The site studied here poses a mixed chemical problem. Tryptophans and other nonpolar side chains lie close to arginines, a lysine and an aspartate, so a binder has to cover an oily surface while accommodating the charges around it. The target is a DUF2750 domain-containing protein from Xanthomonadales, possibly a single domain of it, and the binder is a nanobody. All structures and binding outcomes here are computed predictions, not measurements.

Target sequence: MTYALDRAQFERISSLSANARFEEFVSRTTLHQQLWGLRSANGWAVVDAEGDDCFPVWPHPDFAAAWAVGDLADCTPQAIALEAWLTRWTPGMEKDGTLVLVFPTNDDDDEGMVMSASELEDALLGAMGGR

Starting nanobody: EVQLVESGGGLVQPGGSLRLSCAASGFRYILYRDSWVRQAPGKGLEWVSYIEDVFEYINYADSVKGRFTISRDNSKNTLYLQMNSLRAEDTASYYCARSGIFDGGSPVWGQGTLVTVSS

Backbone model:
């Protein structure tokens, strides 16, 4: 656990719009220098969004764990250092064409923002420069 | 054409060391999980170790922890297995395997290199 997240904070943040959750993701990820994905014995989980492979990411493992239901129930949250994300994940995902699904929830109408790895990189670097 | 080519196997005495190499070529994707898997004569496949390209996620089978070290040199596109304190039960054909880091892909396998640990 990177930072303390009680039940009231979890519920409030999970209920934010996709755009507000994106801002929360960028803020927390740059502050705590890490982000979270889902992983099983077979590798890192990706999901299909409109025909594209999207790698889901969260700022805290509790949000990732809450999303790991159904077909993803065998996955567990796994931390990714922000340095590794920027230096290795981002260039590799850009070349491989894998998109990022930022802070999805189980709300069917507001699942999460989808963007390229370089678009997310721009947001992360921008936030780091403004701190 | 995608290929993995292992080398560095041979005959070594118990307590000795060997360094295996696995040269990769022809892969389109960039984010990998690379593994070493071994097969002792007349036995099934036994997973030994893996390393993921983007991370320090290195894992070992309990039978080799503390004796074997997996590593990778991305500039040479080469996977290594340093094997120390070798035992007779380490005698096997050693294969490297590469897959993408995301779930759902099938590994590409090398042809294997034989390690014989015998006095």
């Amino acid at each position: 656990m990177t930072y303390a997240l009680d039940r009231a904070q979890f519920e409030r943040i999970s209920s934010l719009s996709a755009n507000a959750r994106f801002e929360e993701f960028v803020s927390r990820t740059t502050l705590h220098q890490q982000l979270w994905g889902l992983r099983s014995a077979n590798g890192w989980a990706v999901v299909d969004a409109e025909g594209d492979d999207c790698f889901p990411v969260w700022p805290h493992p509790d949000f990732a764990a809450a999303w790991a239901v159904g077909d993803l129930a065998d996955c567990t949250p796994q931390a990714i250092a922000l340095e590794a994300w920027l230096t290795r994940w981002t260039p590799g995902m850009e070349k491989d064409g894998t998109l990022v699904l930022v802070f999805p929830t189980n709300d069917d109408d507001d699942e999460g923002m989808v963007m390229s790895a370089s678009e997310l990189e721009d947001a992360l670097l921008g936030a780091m420069g403004g701190r | 054409e995608v290929q993995l080519v292992e080398s560095g196997g041979g005959l070594v005495q118990p307590g000795g060391s060997l360094r295996l190499s696995c040269a990769a070529s022809g892969f389109r994707y960039i984010l990998y999980r690379d593994s070493w898997v071994r097969q002792a004569p007349g036995k099934g496949l036994e997973w030994v170790s893996y390393i993921e390209d983007v991370f320090e996620y290195i894992n070992y089978a309990d039978s080799v922890k503390g004796r074997f070290t997996i590593s990778r040199d991305n500039s040479k596109n080469t996977l290594y297995l340093q094997m120390n304190s070798l035992r007779a039960e380490d005698t096997a054909s050693y294969y490297c395997a590469r897959s993408g880091i995301f779930d759902g892909g099938s590994p590409v396998w090398g042809q294997g290199t034989l390690v014989t640990v015998s006095s």

Numbering runs sequentially along each chain, with no antibody scheme. At the start, the binder's CDR3 lies against the target's W44 loop: I101 and D103 form backbone hydrogen bonds with W44, and F102 packs among the target's W44, V46, F55, W89 and T98. In CDR2, Y50, E52 and Y57 meet the target's R39, while D53 pairs with its R88. CDR1 rests on the helix carrying the target's G92 and D96. Substitutions always refer to the binder.

## Trial 1: V54R/Y57I

V54R/Y57I is expected to be a weaker binder than the starting design. Originally, V54 packs against the target's W89 and Y57 against its R39. The variant cannot be placed reliably, so its contacts are unknown. Putting a charge on a nonpolar contact could be costly, as could shortening residue 57.

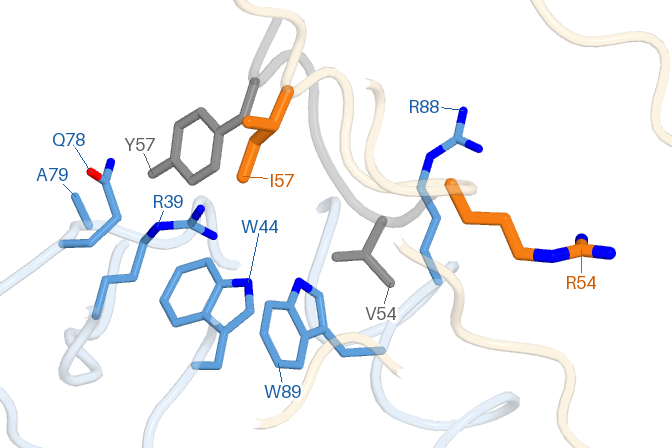
V54R and Y57I near the target's R39 and W89, with old side chains gray, new ones orange and target residues blue. The close-ups each come from a single predicted structure, whose polar contacts are dashed; the text goes by what most predictions agree on, which may be fewer bonds.

## Trial 2: V54I/F102I

With V54I/F102I, the prediction is for a much weaker binder. Both substitutions keep nonpolar character, yet no dependable binding geometry emerges. F102 normally sits in the target's cluster around W44 and W89, and a smaller, branched isoleucine may fill that space poorly. The added bulk at 54 could also contribute.

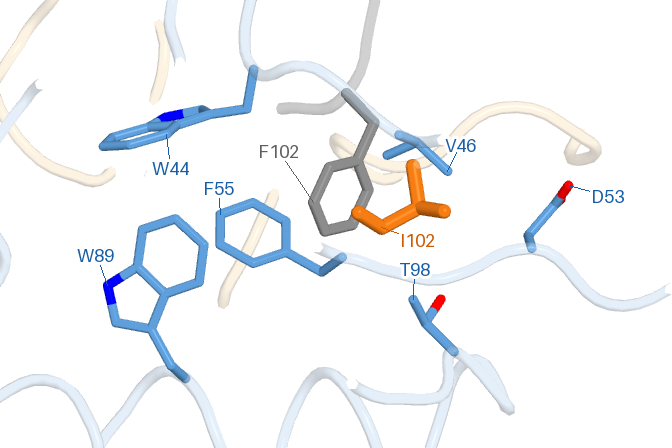
F102I among the target's W44, V46, F55, W89 and T98.

## Trial 3: L31F/D53W/F55Y

L31F/D53W/F55Y is expected to bind more weakly than the starting design. In that design, L31 touches the target's G92, D53 forms a salt bridge with R88, and the binder's F55 packs on W44, I80 and W89. All three side chains grow and the acid disappears. Crowding is plausible, but the variant's placement is too uncertain to tell.

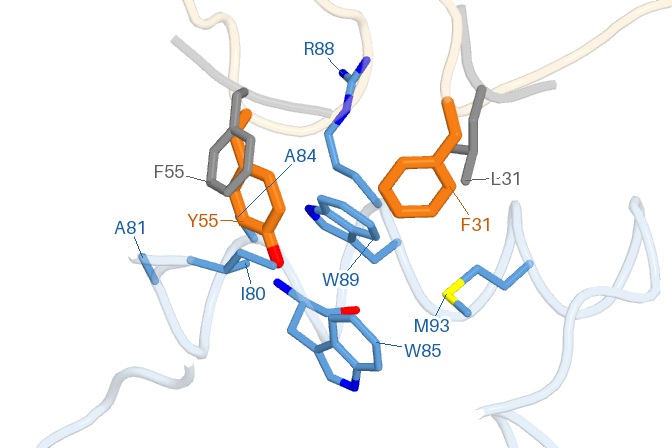
F55Y and L31F near the target's I80, R88 and W89, with the variant laid onto the earlier design's pose.

## Trial 4: R28T/D53S/Y57T

A weaker binder is the forecast for R28T/D53S/Y57T. R28 has no steady contact to lose, but serine cannot keep the salt bridge from D53 to the target's R88, and threonine offers R39 less surface than Y57 does. Either might matter, though the modelled complex is unreliable.

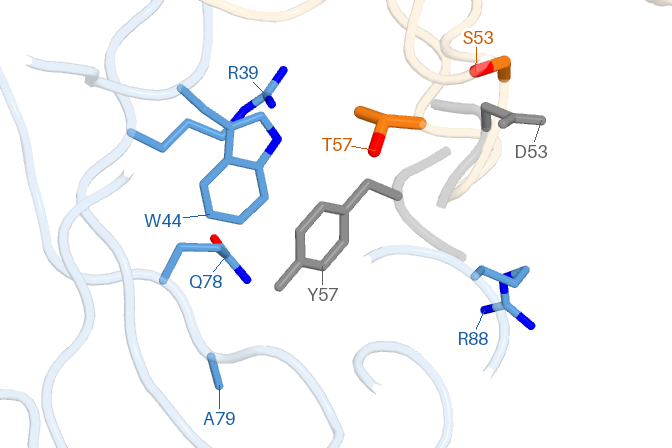
Y57T and D53S beside the target's R39, W44 and R88.

## Trial 5: R28Y/Y50H/Y57L

R28Y/Y50H/Y57L is predicted to weaken binding. Two substitutions affect neighbours of the target's R39: Y50 hydrogen-bonds to it and Y57 packs on it. Histidine may be too short to keep that bond, and leucine lacks a flat face for arginine to lie against. Without a trustworthy structure, these remain inferences.

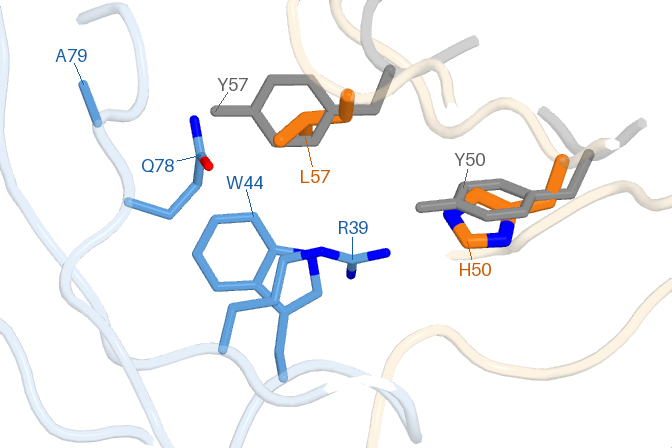
Y57L and Y50H near the target's R39, W44 and Q78.

## Trial 6: Y29H/E52Y/D103R

The variant Y29H/E52Y/D103R is expected to be a far weaker binder. Y29 only grazes the target's D96, whereas E52 forms a salt bridge with R39 and a hydrogen bond to W44, and D103 lies against N42 and G43. No clear docking results. Losing the acid that pairs with R39 is a likely cost, although the long, positive R103 may share responsibility.

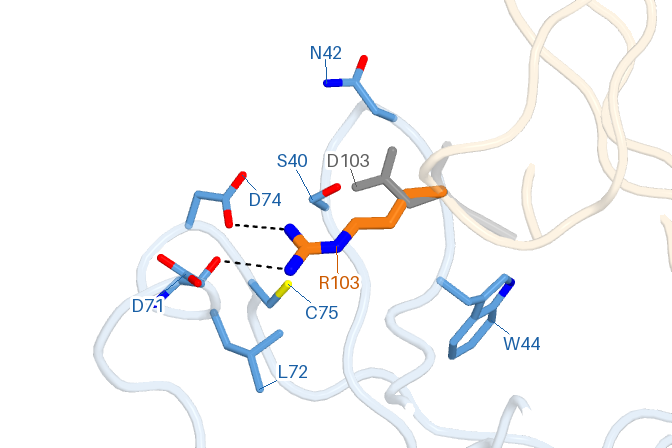
D103R near the target's S40, N42 and W44.

## Trial 7: Y29R/I101K/F102V

Predicted binding falls sharply with Y29R/I101K/F102V. I101 and F102 together cover the target's W44 and W89. Lysine brings a charge to this patch and valine removes the ring, which probably spoils the packing, though the variant's position is unresolved. The starting design remains the best design so far.

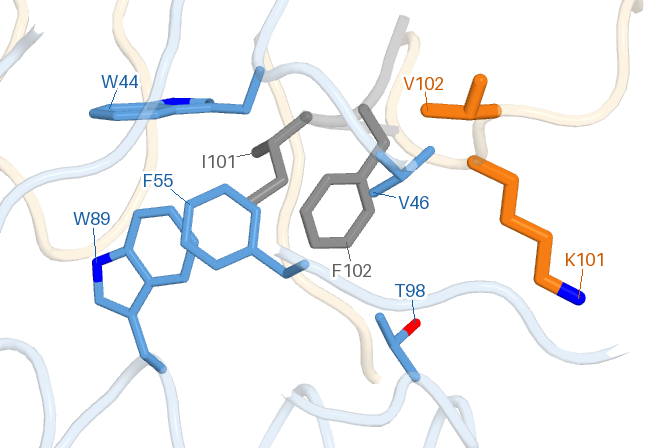
F102V and I101K near the target's W44, V46 and W89, with the variant laid onto the earlier design's pose.

## Trial 8: R28E/F55D

R28E/F55D is expected to be a stronger binder and becomes the best design so far. E28 lightly touches the target's K95, where R28 had no steady partner. D55 gives up the phenylalanine's packing and only brushes A79, I80, A84 and W89.

These contacts do not readily explain the gain. A more negative binder may suit the target's basic residues, but neither substitution can be credited alone. In this complex, Y57 also hydrogen-bonds to the target's Q78 and the backbone of A79.

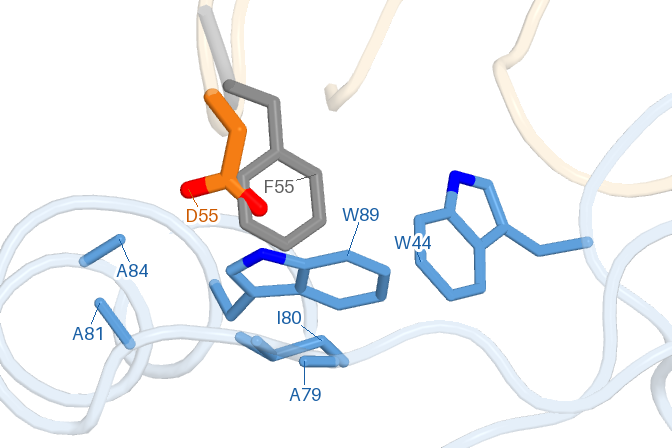
F55D near the target's W44, I80, A84 and W89.

## Trial 9: I30K/L31F/D103S

Against the best design so far, I30K/L31F/D103S is expected to be a weaker binder. K30 merely grazes the target's D96, as I30 did. F31 adds R88 to the leucine's contacts with W89 and G92, and S103 keeps both the N42 contact and the backbone bond to W44. Elsewhere, V54 gains a backbone bond to R88 while Y57 loses its bond to A79. Such modest changes leave the decline unexplained.

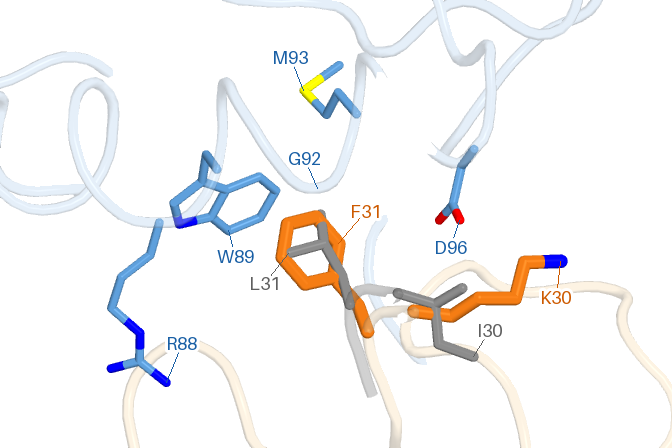
L31F and I30K beside the target's R88, W89, G92 and D96.

## Trial 10: Y29H/D55S

Y29H/D55S leaves predicted binding about the same. H29 packs on the target's D96 and hydrogen-bonds to it, where tyrosine had only a glancing contact, while S55 loses the aspartate's light contacts. The effects may cancel, or both may be small. R28E/F55D stays the best design so far.

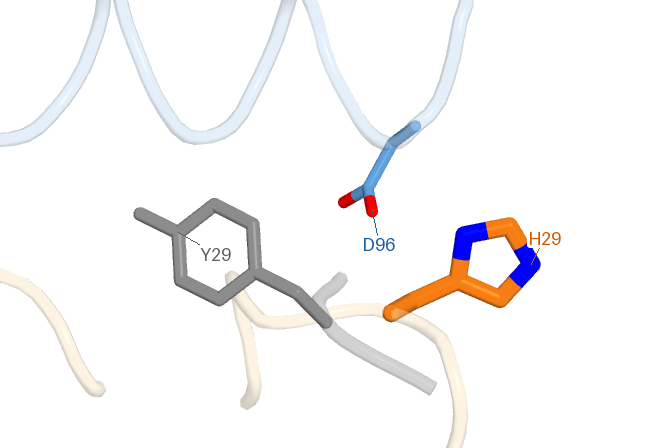
Y29H beside the target's D96, with the old binder laid onto the new pose.

## Trial 11: L31N/R33Y/D55Y

A much weaker binder is expected from L31N/R33Y/D55Y. Replacing R33 removes a positive charge close to the target's R39, which might seem helpful. However, asparagine makes the L31 contact with W89 and G92 polar, and tyrosine puts a bulky neutral ring at 55. The variant finds no convincing placement, so these effects cannot be separated.

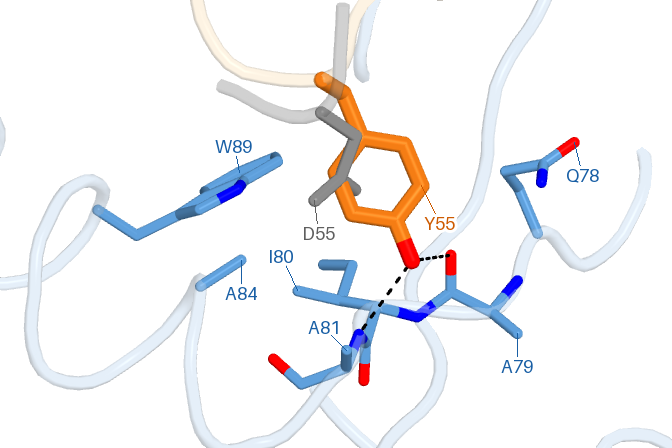
D55Y near the target's A79, I80, A84 and W89.

## Trial 12: R33D/Y57K

R33D/Y57K is also predicted to bind far more weakly. An acid at 33 could in principle complement the target's R39. Lysine at 57, though, removes a ring that packs on R39, W44 and Q78, along with the hydroxyl available to Q78 and A79. That loss may dominate, or R33 may have a useful role of its own. The uncertain structure cannot decide.

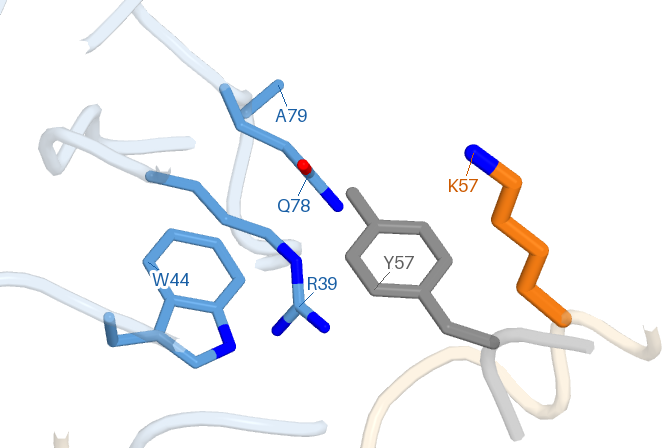
Y57K beside the target's R39, W44, Q78 and A79.

## Trial 13: I30G/E56D

I30G/E56D is expected to be a stronger binder and joins R28E/F55D in the best design so far. G30 loses the isoleucine's faint contact with the target's D96, and residue 56 has no steady contact before or after. Direct contacts therefore offer no explanation. Glycine might let CDR1 adopt a more suitable shape, or the shorter acid might favor a different CDR2 arrangement.

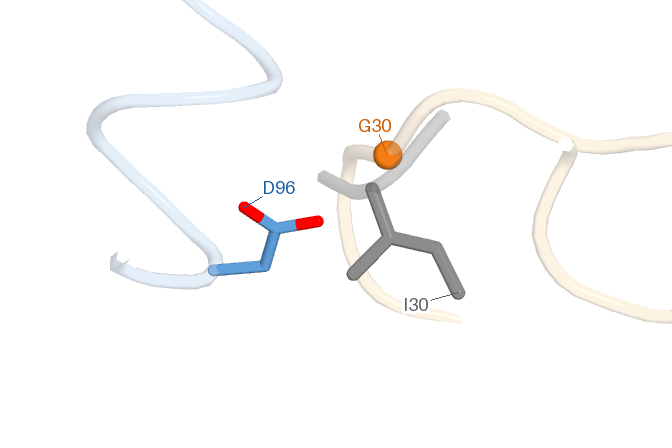
I30G beside the target's D96.

## Trial 14: L31E/Y57D/I101P

For L31E/Y57D/I101P, the expectation is a much weaker binder. Proline has no backbone NH and restricts the loop, which could disrupt the pairing of I101 with the target's W44. Glutamate puts a charge where L31 packs on W89 and G92, and aspartate removes the Y57 ring from R39. All are plausible costs, but no credible complex is available to distinguish them.

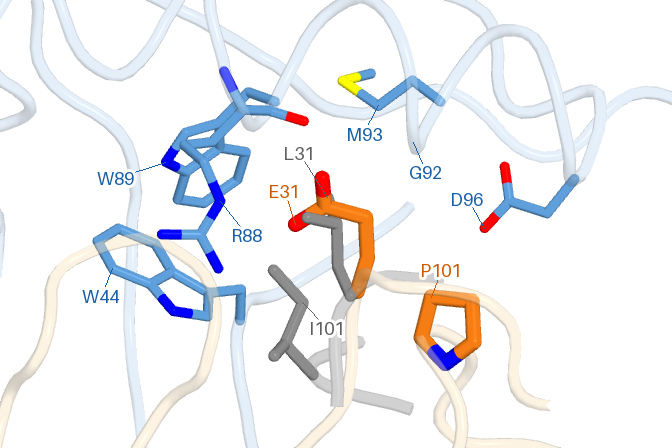
L31E and I101P near the target's W44, W89 and G92, with the variant laid onto the earlier design's pose.

## Trial 15: D53N/Y57R/D103I

D53N/Y57R/D103I is expected to be a stronger binder, and all three substitutions are kept. I103 retains the backbone bond to the target's W44 and the contacts with N42 and G43, and now packs on W44 too. N53 only skims R88, giving up the aspartate's salt bridge and backbone bond. R57 packs on Q78 despite lying near the like-charged R39.

CDR1 also shifts. G30 and L31 gain backbone bonds to the target's D96, and L31 reaches M93, while E28 loses its K95 contact and Y29 its contacts with R88 and P91. The added packing and hydrogen bonds may outweigh the losses, but no single substitution is isolated.

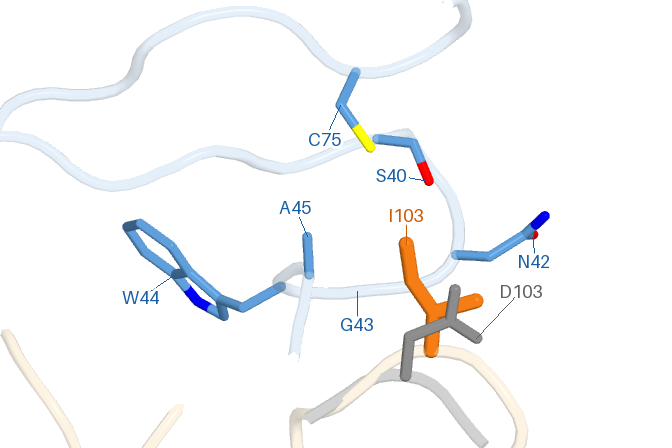
D103I against the target's N42, G43 and W44.

## What the predictions favor

The best design overall carries R28E/I30G/D53N/F55D/E56D/Y57R/D103I. It is expected to be a much stronger binder than the start, although its modelled interface is only moderately certain.

Final nanobody: EVQLVESGGGLVQPGGSLRLSCAASGFEYGLYRDSWVRQAPGKGLEWVSYIENVDDRINYADSVKGRFTISRDNSKNTLYLQMNSLRAEDTASYYCARSGIFIGGSPVWGQGTLVTVSS

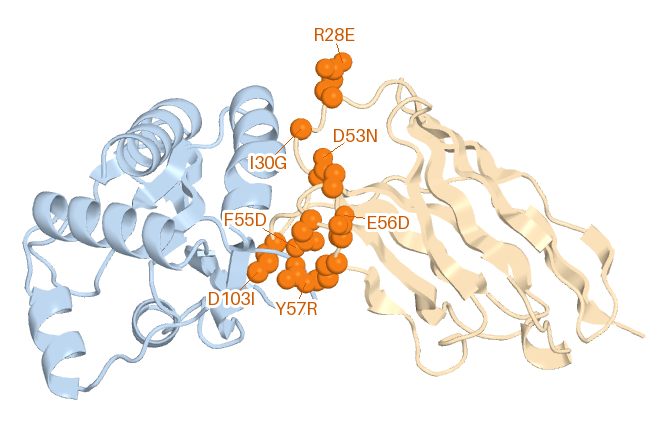
The whole final complex, with the target pale blue, the binder pale orange and side chains that differ from the start as orange spheres.

The predictions favor a nonpolar CDR3 paired through its backbone with the target's W44: isoleucine at 101 and 103, and phenylalanine at 102 to fill the cluster of W44, V46, F55 and T98. Modest nonpolar side chains, L31 and V54, cover the target's W89, and the CDR1 backbone at 30 and 31 bonds to its D96.

The target's arginines are best met by polar partners. The binder's Y50 and E52 engage R39, while R88 ends up with a salt bridge from D56 and a backbone bond from D55, so the acid need not sit at 53. Position 55 accepts a small polar residue, and 57 accepts tyrosine or arginine.

Since substitutions always come in groups, the cautions are tentative. The predictions argue against shrinking F102, placing lysine or proline at 101, replacing L31 or V54, removing Y50 or E52, and putting short side chains or lysine at 57.